# Nanobody edits against a Mesorhizobium DUF930 protein

The target is a DUF930 domain-containing protein from an unclassified Mesorhizobium.

Target sequence: MEIPTEEEARASLQAAKPSDWPNLQLSLGQCDKDTLGPGVRCAVDVTYDGLGGQKKRQSIVGFFKTPSGWMASLYQ

Starting nanobody, numbered sequentially along the chain: QVQLVESGGGSVQAGGSLRLSCAASGVTSDNYMMGWFRQAPGKQREFVAAILLINGYTYYADSVKGRFTITRDNAKNTMYLQMDSLKPEDTAVYYCNARELLGSRGSKHYWGQGTQVTVSS

Modelled complex:
Amino acid sequence: MEIPTEEEARASLQAAKPSDWPNLQLSLGQCDKDTLGPGVRCAVDVTYDGLGGQKKRQSIVGFFKTPSGWMASLYQ
Amino acid sequence: QVQLVESGGGSVQAGGSLRLSCAASGVTSDNYMMGWFRQAPGKQREFVAAILLINGYTYYADSVKGRFTITRDNAKNTMYLQMDSLKPEDTAVYYCNARELLGSRGSKHYWGQGTQVTVSS
Repeated sequence: MEIPTEEEARASLQAAKPSDWPNLQLSLGQCDKDTLGPGVRCAVDVTYDGLGGQKKRQSIVGFFKTPSGWMASLYQ
Repeated sequence: QVQLVESGGGSVQAGGSLRLSCAASGVTSDNYMMGWFRQAPGKQREFVAAILLINGYTYYADSVKGRFTITRDNAKNTMYLQMDSLKPEDTAVYYCNARELLGSRGSKHYWGQGTQVTVSS
């Protein structure tokens, strides 16, 4: 099971929603094989700049590999 | 708004071929991954194949690599699964799926009603 590095995960999630995640930081939690598509499904802790200050969120994110790198899909 | 209708299922002898079609409406951008899943009696639904609409890149489960081919006809907004060298283990209900990637807060999945594929020894 191939999983992204934290920087690959951060960059792919940032690219998926570029205006929603100013100054995105990301920590990977547990990853499992995705049952709803190719790739992996990971718990992530994110921080980003929101209205009124820094926001923190736990999310489930799918990551799948393409020839040009990792892509992300939000489950939450 | 997204509606998916599968067709092309049926019965075939082992070693034979079938082509499944998925007519999609409401898939109006390339912000989707479309694909096929299958469910055999008594088993969980499993991933078969997918195509990423933005760049055409494809994914296959290991059990079907080299035998199945997913394609898309953009003009007809239709996705196909060519299934060659069929085995009895491929017997299942096959479901078309569309997964929205960007734009909303969560990924939404849309499913068709399924089409039966039966492969006899």

Nothing here has been measured: all structures and effects on binding are computational predictions.

## Step 1: G103A and H109N

With G103A and H109N, both in CDR3, the nanobody ranks about level with the starting design. Binder residue 103 only grazes target Lys17, whether glycine or alanine. Binder His109 rests against target Leu36, whereas Asn109 finds no lasting partner, a loss with no evident net cost. The starting design remains the template, the best design so far and the basis for the next edits.

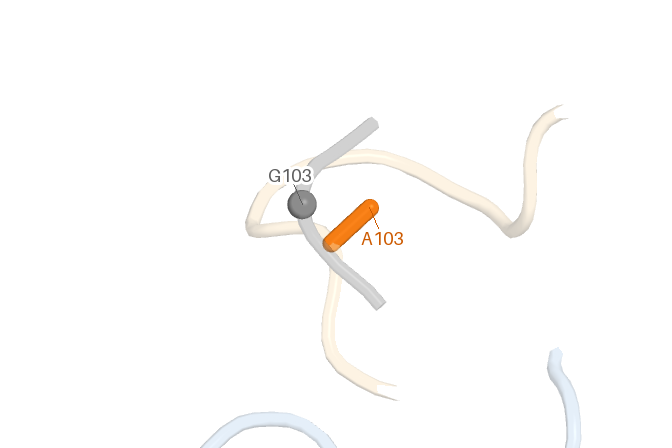
G103A, with no target residue near enough to draw; close-ups show old side chains in gray, new ones in orange and target residues in blue. Here and below, any dashes link polar atoms that lie close in one sampled model; the description keeps to bonds found in a majority of the models.

## Step 2: L102W and G103A

Pairing L102W with G103A in CDR3 gives a design that ranks better. Binder Leu102 contacts only target Ala16, while Trp102 spreads across target Leu13, Ala16, Lys17 and Leu74 and hydrogen-bonds to Asp20. Binder Ala103 merely brushes target Leu74. Elsewhere, binder Arg99, Leu101 and His109 gain contacts with target Leu36, Ser73 and Tyr75, respectively. The broad indole ring is a plausible source of the gain, though it is not tested alone. Both edits enter the template.

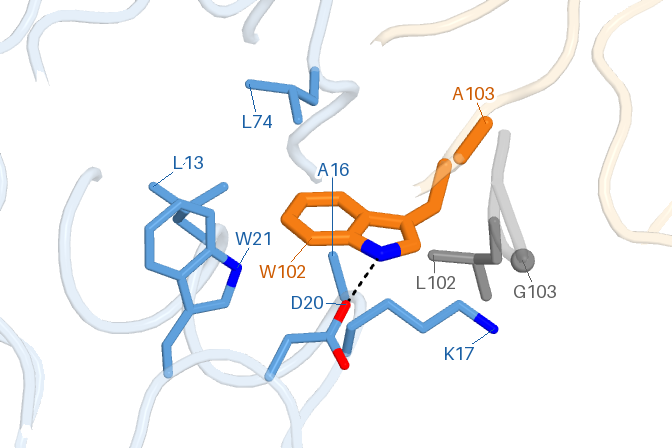
L102W and G103A with target Leu13, Ala16, Lys17, Asp20, Trp21 and Leu74.

## Step 3: L52F and E100D

L52F in CDR2 and E100D in CDR3 together rank far worse. In the template, binder Leu52 lies against target Phe64, and binder Glu100 only skims target Ser73. The variant cannot be placed reliably on the target, so its contacts are unknown. A rigid ring may crowd Phe64, or the shorter acid may alter the loop. Neither edit is kept.

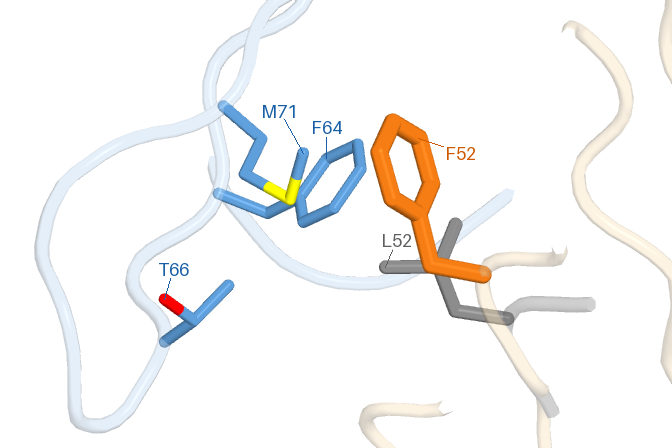
L52F with target Phe64, Thr66 and Met71.

## Step 4: S104R

The CDR3 edit S104R leaves the ranking essentially unchanged. Binder Ser104 has no persistent contact in the template, while Arg104 forms a salt bridge with target Asp20. Meanwhile, binder Arg99 loses its hydrogen bond to the backbone of target Leu36. The changes may offset each other, or the charge pair may scarcely repay the cost of shedding water. The template stands.

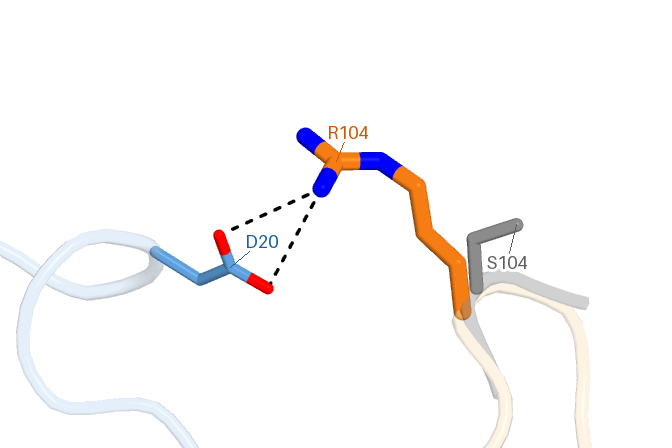
S104R with target Asp20.

## Step 5: H109F

H109F, late in CDR3, is expected to make a stronger binder. Both rings lie against target Leu36 and Tyr75, so the gain probably reflects a better match between nonpolar phenylalanine and this hydrophobic patch. Binder Arg99 also trades its hydrogen bond to the target Leu36 backbone for one to Ser73. Phe109 joins the template.

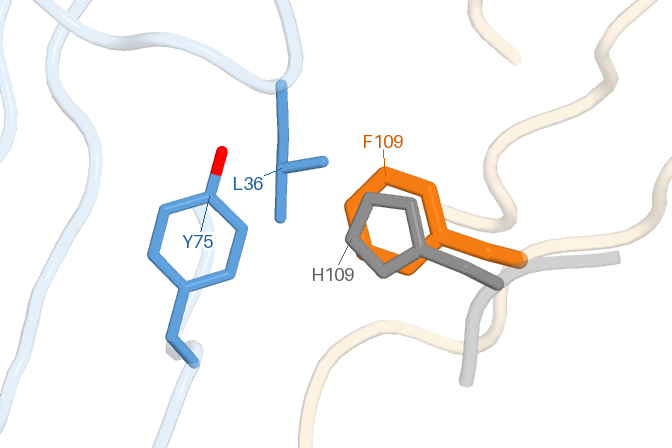
H109F with target Leu36 and Tyr75.

## Step 6: R99F and W102D

The design carrying R99F and W102D in CDR3 ranks far worse and is dropped. In the template, binder Arg99 hydrogen-bonds to target Ser73 and Tyr75, and binder Trp102 now covers target Ala16, Lys17 and Met71. No dependable arrangement emerges for the variant. Phenylalanine cannot supply arginine's hydrogen bonds, and aspartate lacks tryptophan's nonpolar surface, so either edit could be responsible.

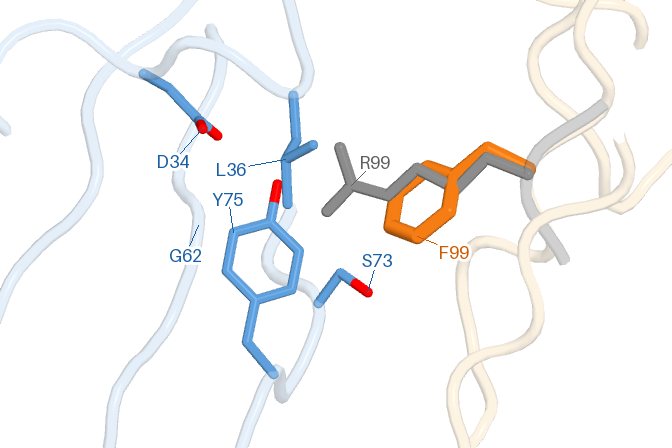
R99F with target Asp34, Leu36, Gly62, Ser73 and Tyr75.

## Step 7: L101S and W102N

A weaker binder is predicted when CDR3 takes L101S and W102N. Binder Leu101 presses against target Phe64 and bonds through its backbone to target Ser73; Ser101 makes only glancing contact with these and Met71. Binder Asn102 retains target Ala16 but loses Lys17 and Met71. New contacts from binder Leu52, Tyr59 and Arg99 apparently do not repay the lost hydrophobic surface. The template is unchanged.

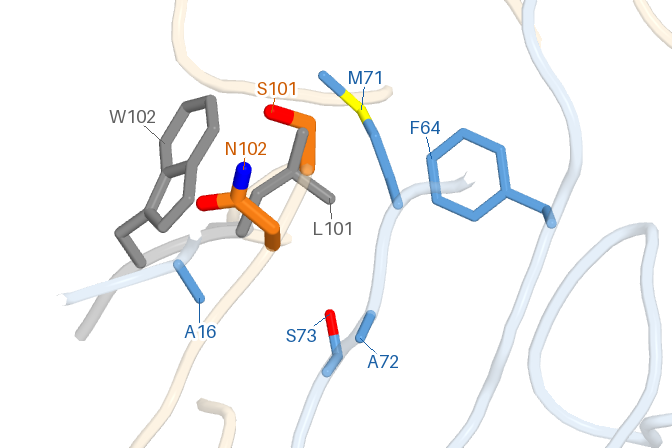
L101S and W102N, with the old binder laid onto the new pose, beside target Ala16, Phe64, Met71 and Ser73.

## Step 8: L52F and L101G

Combining L52F in CDR2 with L101G in CDR3 produces a far worse ranking. Both binder leucines contact target Phe64 in the template, and the variant has no trustworthy placement. Glycine removes a side chain and loosens the loop, while phenylalanine adds bulk, so the fit around Phe64 may suffer from both. The edits are discarded.

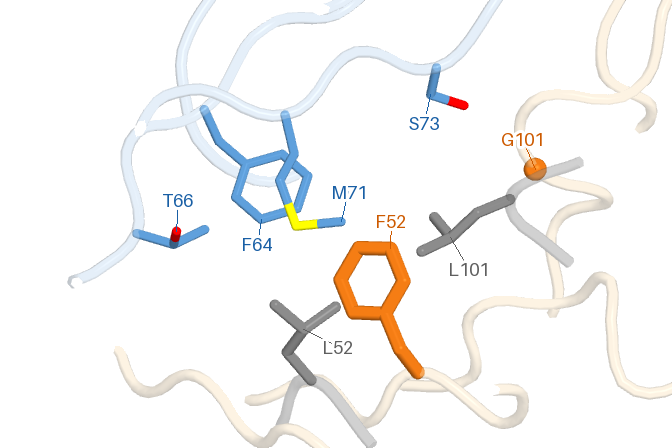
L52F and L101G with target Phe64, Thr66, Met71 and Ser73.

## Step 9: L101F and S107P

The CDR3 pair L101F and S107P is expected to bind far more weakly. Binder Phe101 still meets target Phe64 but lacks leucine's backbone bond to target Ser73. Binder Ser107 pairs backbone to backbone with target Leu74, whereas Pro107, which has no amide hydrogen to donate, only leans on it. Lost backbone bonding probably outweighs the contacts gained by binder Leu52, Tyr59 and Arg99. Neither edit goes forward.

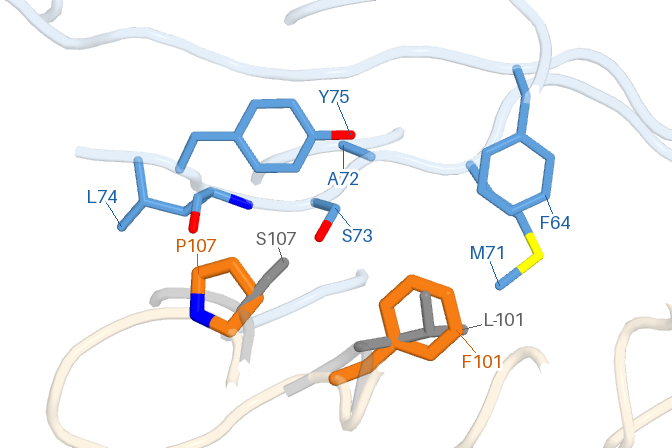
L101F and S107P with target Phe64 and Met71 through Tyr75.

## Step 10: M34L

M34L in CDR1 ranks about the same as the template and is not adopted. Neither methionine nor leucine at this binder position holds a contact with the target. A conservative hydrophobic exchange outside the contact surface is consistent with so little change.

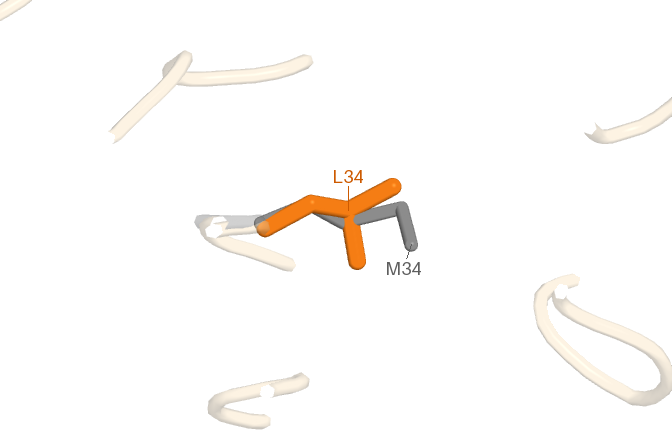
M34L, with no target residue close enough to be drawn.

## Step 11: R99M and L101E

With R99M and L101E in CDR3, the design ranks far worse. Its position on the target is uncertain, leaving only the old contacts as a guide. Methionine cannot reproduce the hydrogen bonds from binder Arg99 to target Ser73 and Tyr75, and glutamate would put a charge where binder Leu101 meets target Phe64. Either mismatch could matter, and the template is retained.

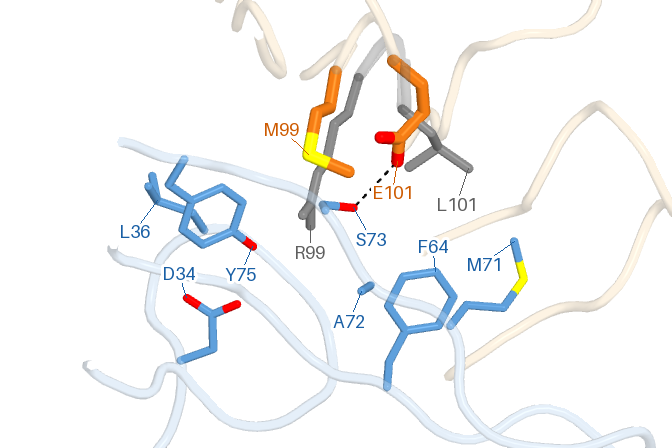
R99M and L101E with target Asp34, Leu36, Phe64, Ser73 and Tyr75.

## Step 12: Y57R and L101D

Y57R in CDR2 plus L101D in CDR3 is predicted to give a much weaker binder. In the template, binder Tyr57 lies over target Thr66 and Pro67, and binder Leu101 against target Phe64. The variant yields no credible complex. Both edits bring charge to sites of close packing, where burying it is probably costly, and both are set aside.

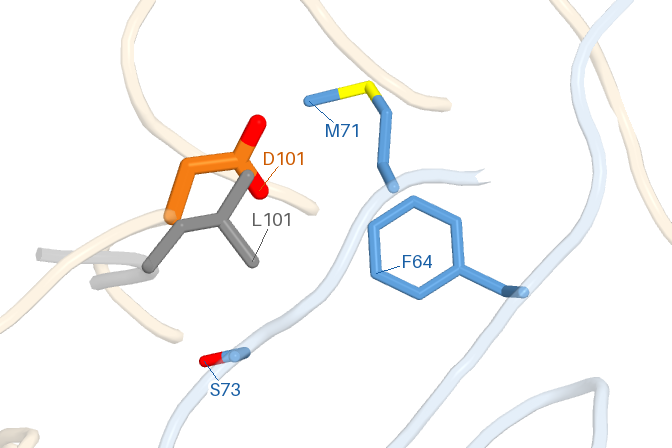
L101D, with the variant laid onto the earlier design's pose, beside target Phe64, Met71 and Ser73.

## Step 13: R99H and L101Q

The CDR3 edits R99H and L101Q rank far worse than the template, which stays. Binder His99 keeps the hydrogen bond to target Ser73 and still touches Tyr75, but no longer bonds to it. Binder Gln101 gives up target Phe64 and Ser73 for a backbone bond with Leu74. Binder Tyr59 loses its bond to the target Lys65 backbone, although it and binder Leu52 and Trp102 gain other contacts. These rearranged interactions appear to be poor substitutes.

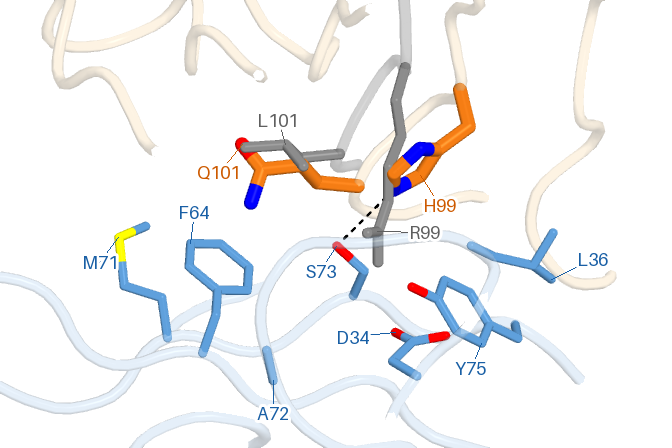
R99H and L101Q with target Asp34, Leu36, Phe64, Ser73 and Tyr75.

## Step 14: S104R and S107A

Together, S104R and S107A in CDR3 rank better. Binder Ser104 only brushes target Lys17, while Arg104 bonds to it through its own backbone. Binder Ala107 loses serine's additional hydrogen bond to target Leu74 but preserves the backbone pairing, so the hydroxyl seems dispensable. Binder Arg99 regains its bond to the target Leu36 backbone, while binder Tyr57 and Trp102 release target Thr66 and Lys17, respectively. S104R alone is neutral on an earlier template, which suggests that S107A or the combination helps. Both are carried forward.

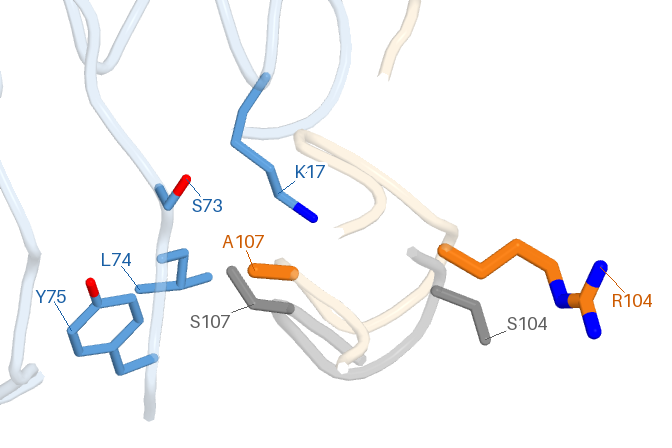
S104R and S107A with target Lys17, Ser73, Leu74 and Tyr75.

## Step 15: L52Q and L101F

A far worse ranking follows L52Q in CDR2 and L101F in CDR3. Binder Leu52 sits against target Phe64, whereas polar Gln52 hardly reaches it. Binder Phe101 keeps target Phe64 and adds Met71, and binder Tyr59 exchanges its bond to the target Lys65 backbone for contact with Phe64. The hydrophobic cluster may depend on shape as well as nonpolar surface. The template keeps both leucines.

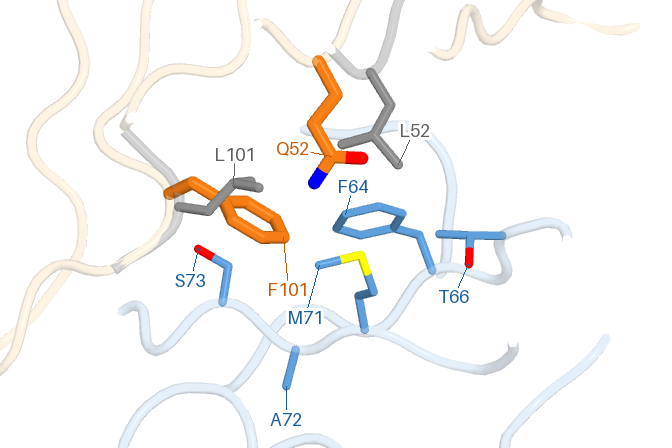
L52Q and L101F with target Phe64, Thr66, Met71, Ala72 and Ser73.

## Step 16: A107D and F109S

Introducing A107D and F109S into CDR3 is expected to weaken binding greatly. Binder Asp107 maintains the backbone pairing with target Leu74 and adds hydrogen bonds to Ser73 and Leu74. However, binder Ser109 abandons target Leu36 and Tyr75, and binder Leu101 slips off target Phe64. The extra polar bonds apparently cannot make up for the lost hydrophobic contacts. Neither edit is retained.

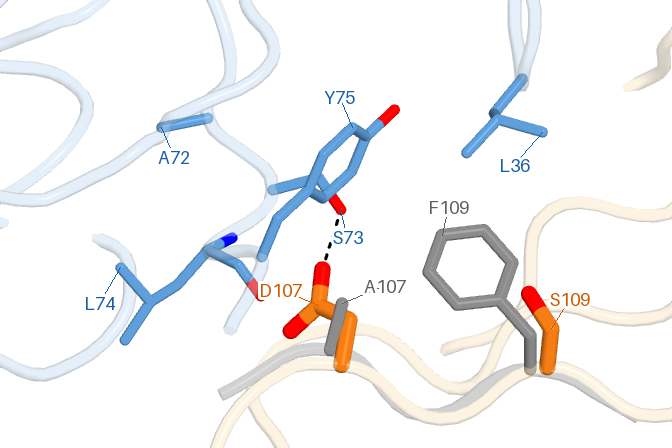
A107D and F109S with target Leu36 and Ala72 through Tyr75.

## Step 17: M34L and G106Y

The design with M34L in CDR1 and G106Y in CDR3 ranks better and becomes the template. Binder Gly106 only skirts target Lys17 and Leu74, whereas Tyr106 lies along target Leu74 and Gln76 and hydrogen-bonds to Arg57. Neighbouring binder Arg105 gains a salt bridge with target Asp20 and contact with Leu74, though it also approaches the like charge of target Arg57. Binder residue 34 still has no lasting target contact, and M34L alone is neutral in step 10, so the tyrosine is the likely contributor.

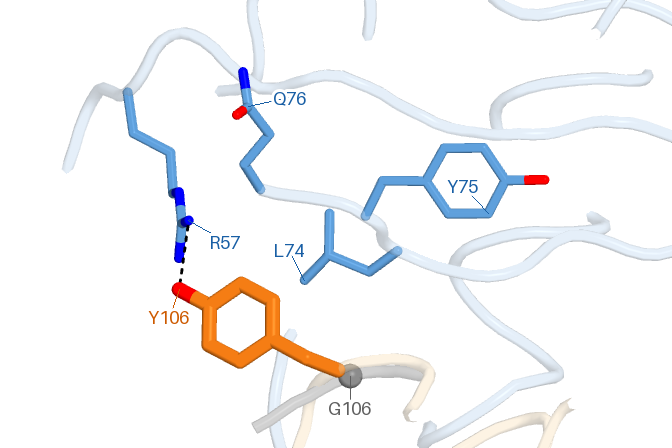
G106Y with target Arg57, Leu74, Tyr75 and Gln76.

## Step 18: Y57M and F109Y

Y57M in CDR2 with F109Y in CDR3 ranks far worse, leaving the template in place. There, binder Tyr57 rests on target Pro67 and binder Phe109 on target Leu36 and Tyr75. The variant cannot be positioned with confidence. Losing the ring over proline or adding a hydroxyl to a hydrophobic patch could each hurt, but the contacts do not settle the cause.

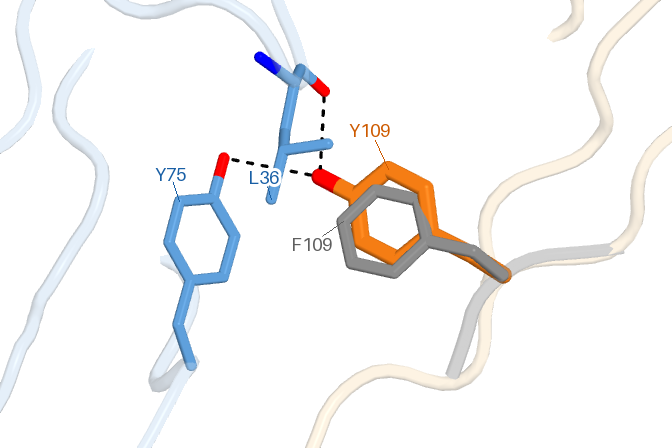
F109Y with target Leu36 and Tyr75.

## The design with M34L, L102W, G103A, S104R, G106Y, S107A and H109F

The best design overall comes from step 17. It ranks far better than the start, and its interface is predicted with confidence.

Final sequence: QVQLVESGGGSVQAGGSLRLSCAASGVTSDNYMLGWFRQAPGKQREFVAAILLINGYTYYADSVKGRFTITRDNAKNTMYLQMDSLKPEDTAVYYCNARELWARRYAKFYWGQGTQVTVSS

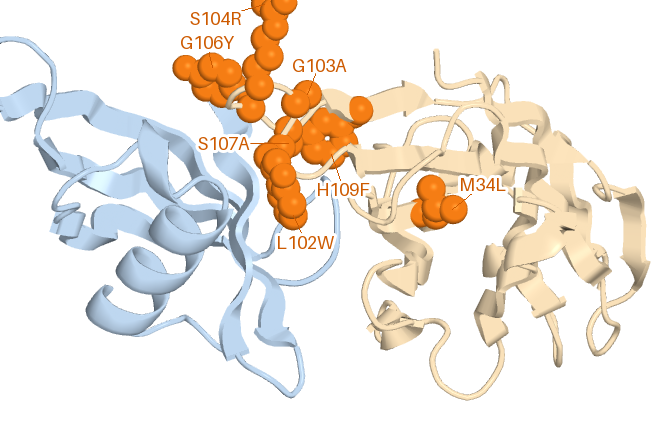
The final complex, with the target pale blue, the binder pale orange and side chains that differ from the start as orange spheres.

## What the predictions favor

The predictions favor a closely fitted hydrophobic cluster around target Phe64, formed by binder Met33, Leu52 and Leu101. Binder Phe37, Phe47 and Tyr59 cover the target loop from Leu36 to Pro38, and binder Tyr57 caps target Pro67. Phenylalanine is the preferred residue tried at binder position 109, against target Leu36 and Tyr75. Binder Arg99 supplies the polar centre, linking target Asp34, the Leu36 backbone, Ser73 and Tyr75.

Along the target strand at Leu74, the favored binder has a backbone free to hydrogen-bond at 107, where alanine suffices, and a tyrosine at 106, with Arg105 reaching target Asp20 and the Arg104 backbone holding target Lys17. Binder Trp102 accompanies an early gain but is not among the final design's steady contacts, so its lasting role is uncertain.

The predictions disfavor replacing binder Leu52, Tyr57, Arg99 or Leu101, putting proline at 107, or exchanging Phe109 for serine or tyrosine. All of these warnings come from paired edits, so individual blame is inferred. Added polar contacts are not favored when they come at the expense of the hydrophobic fit.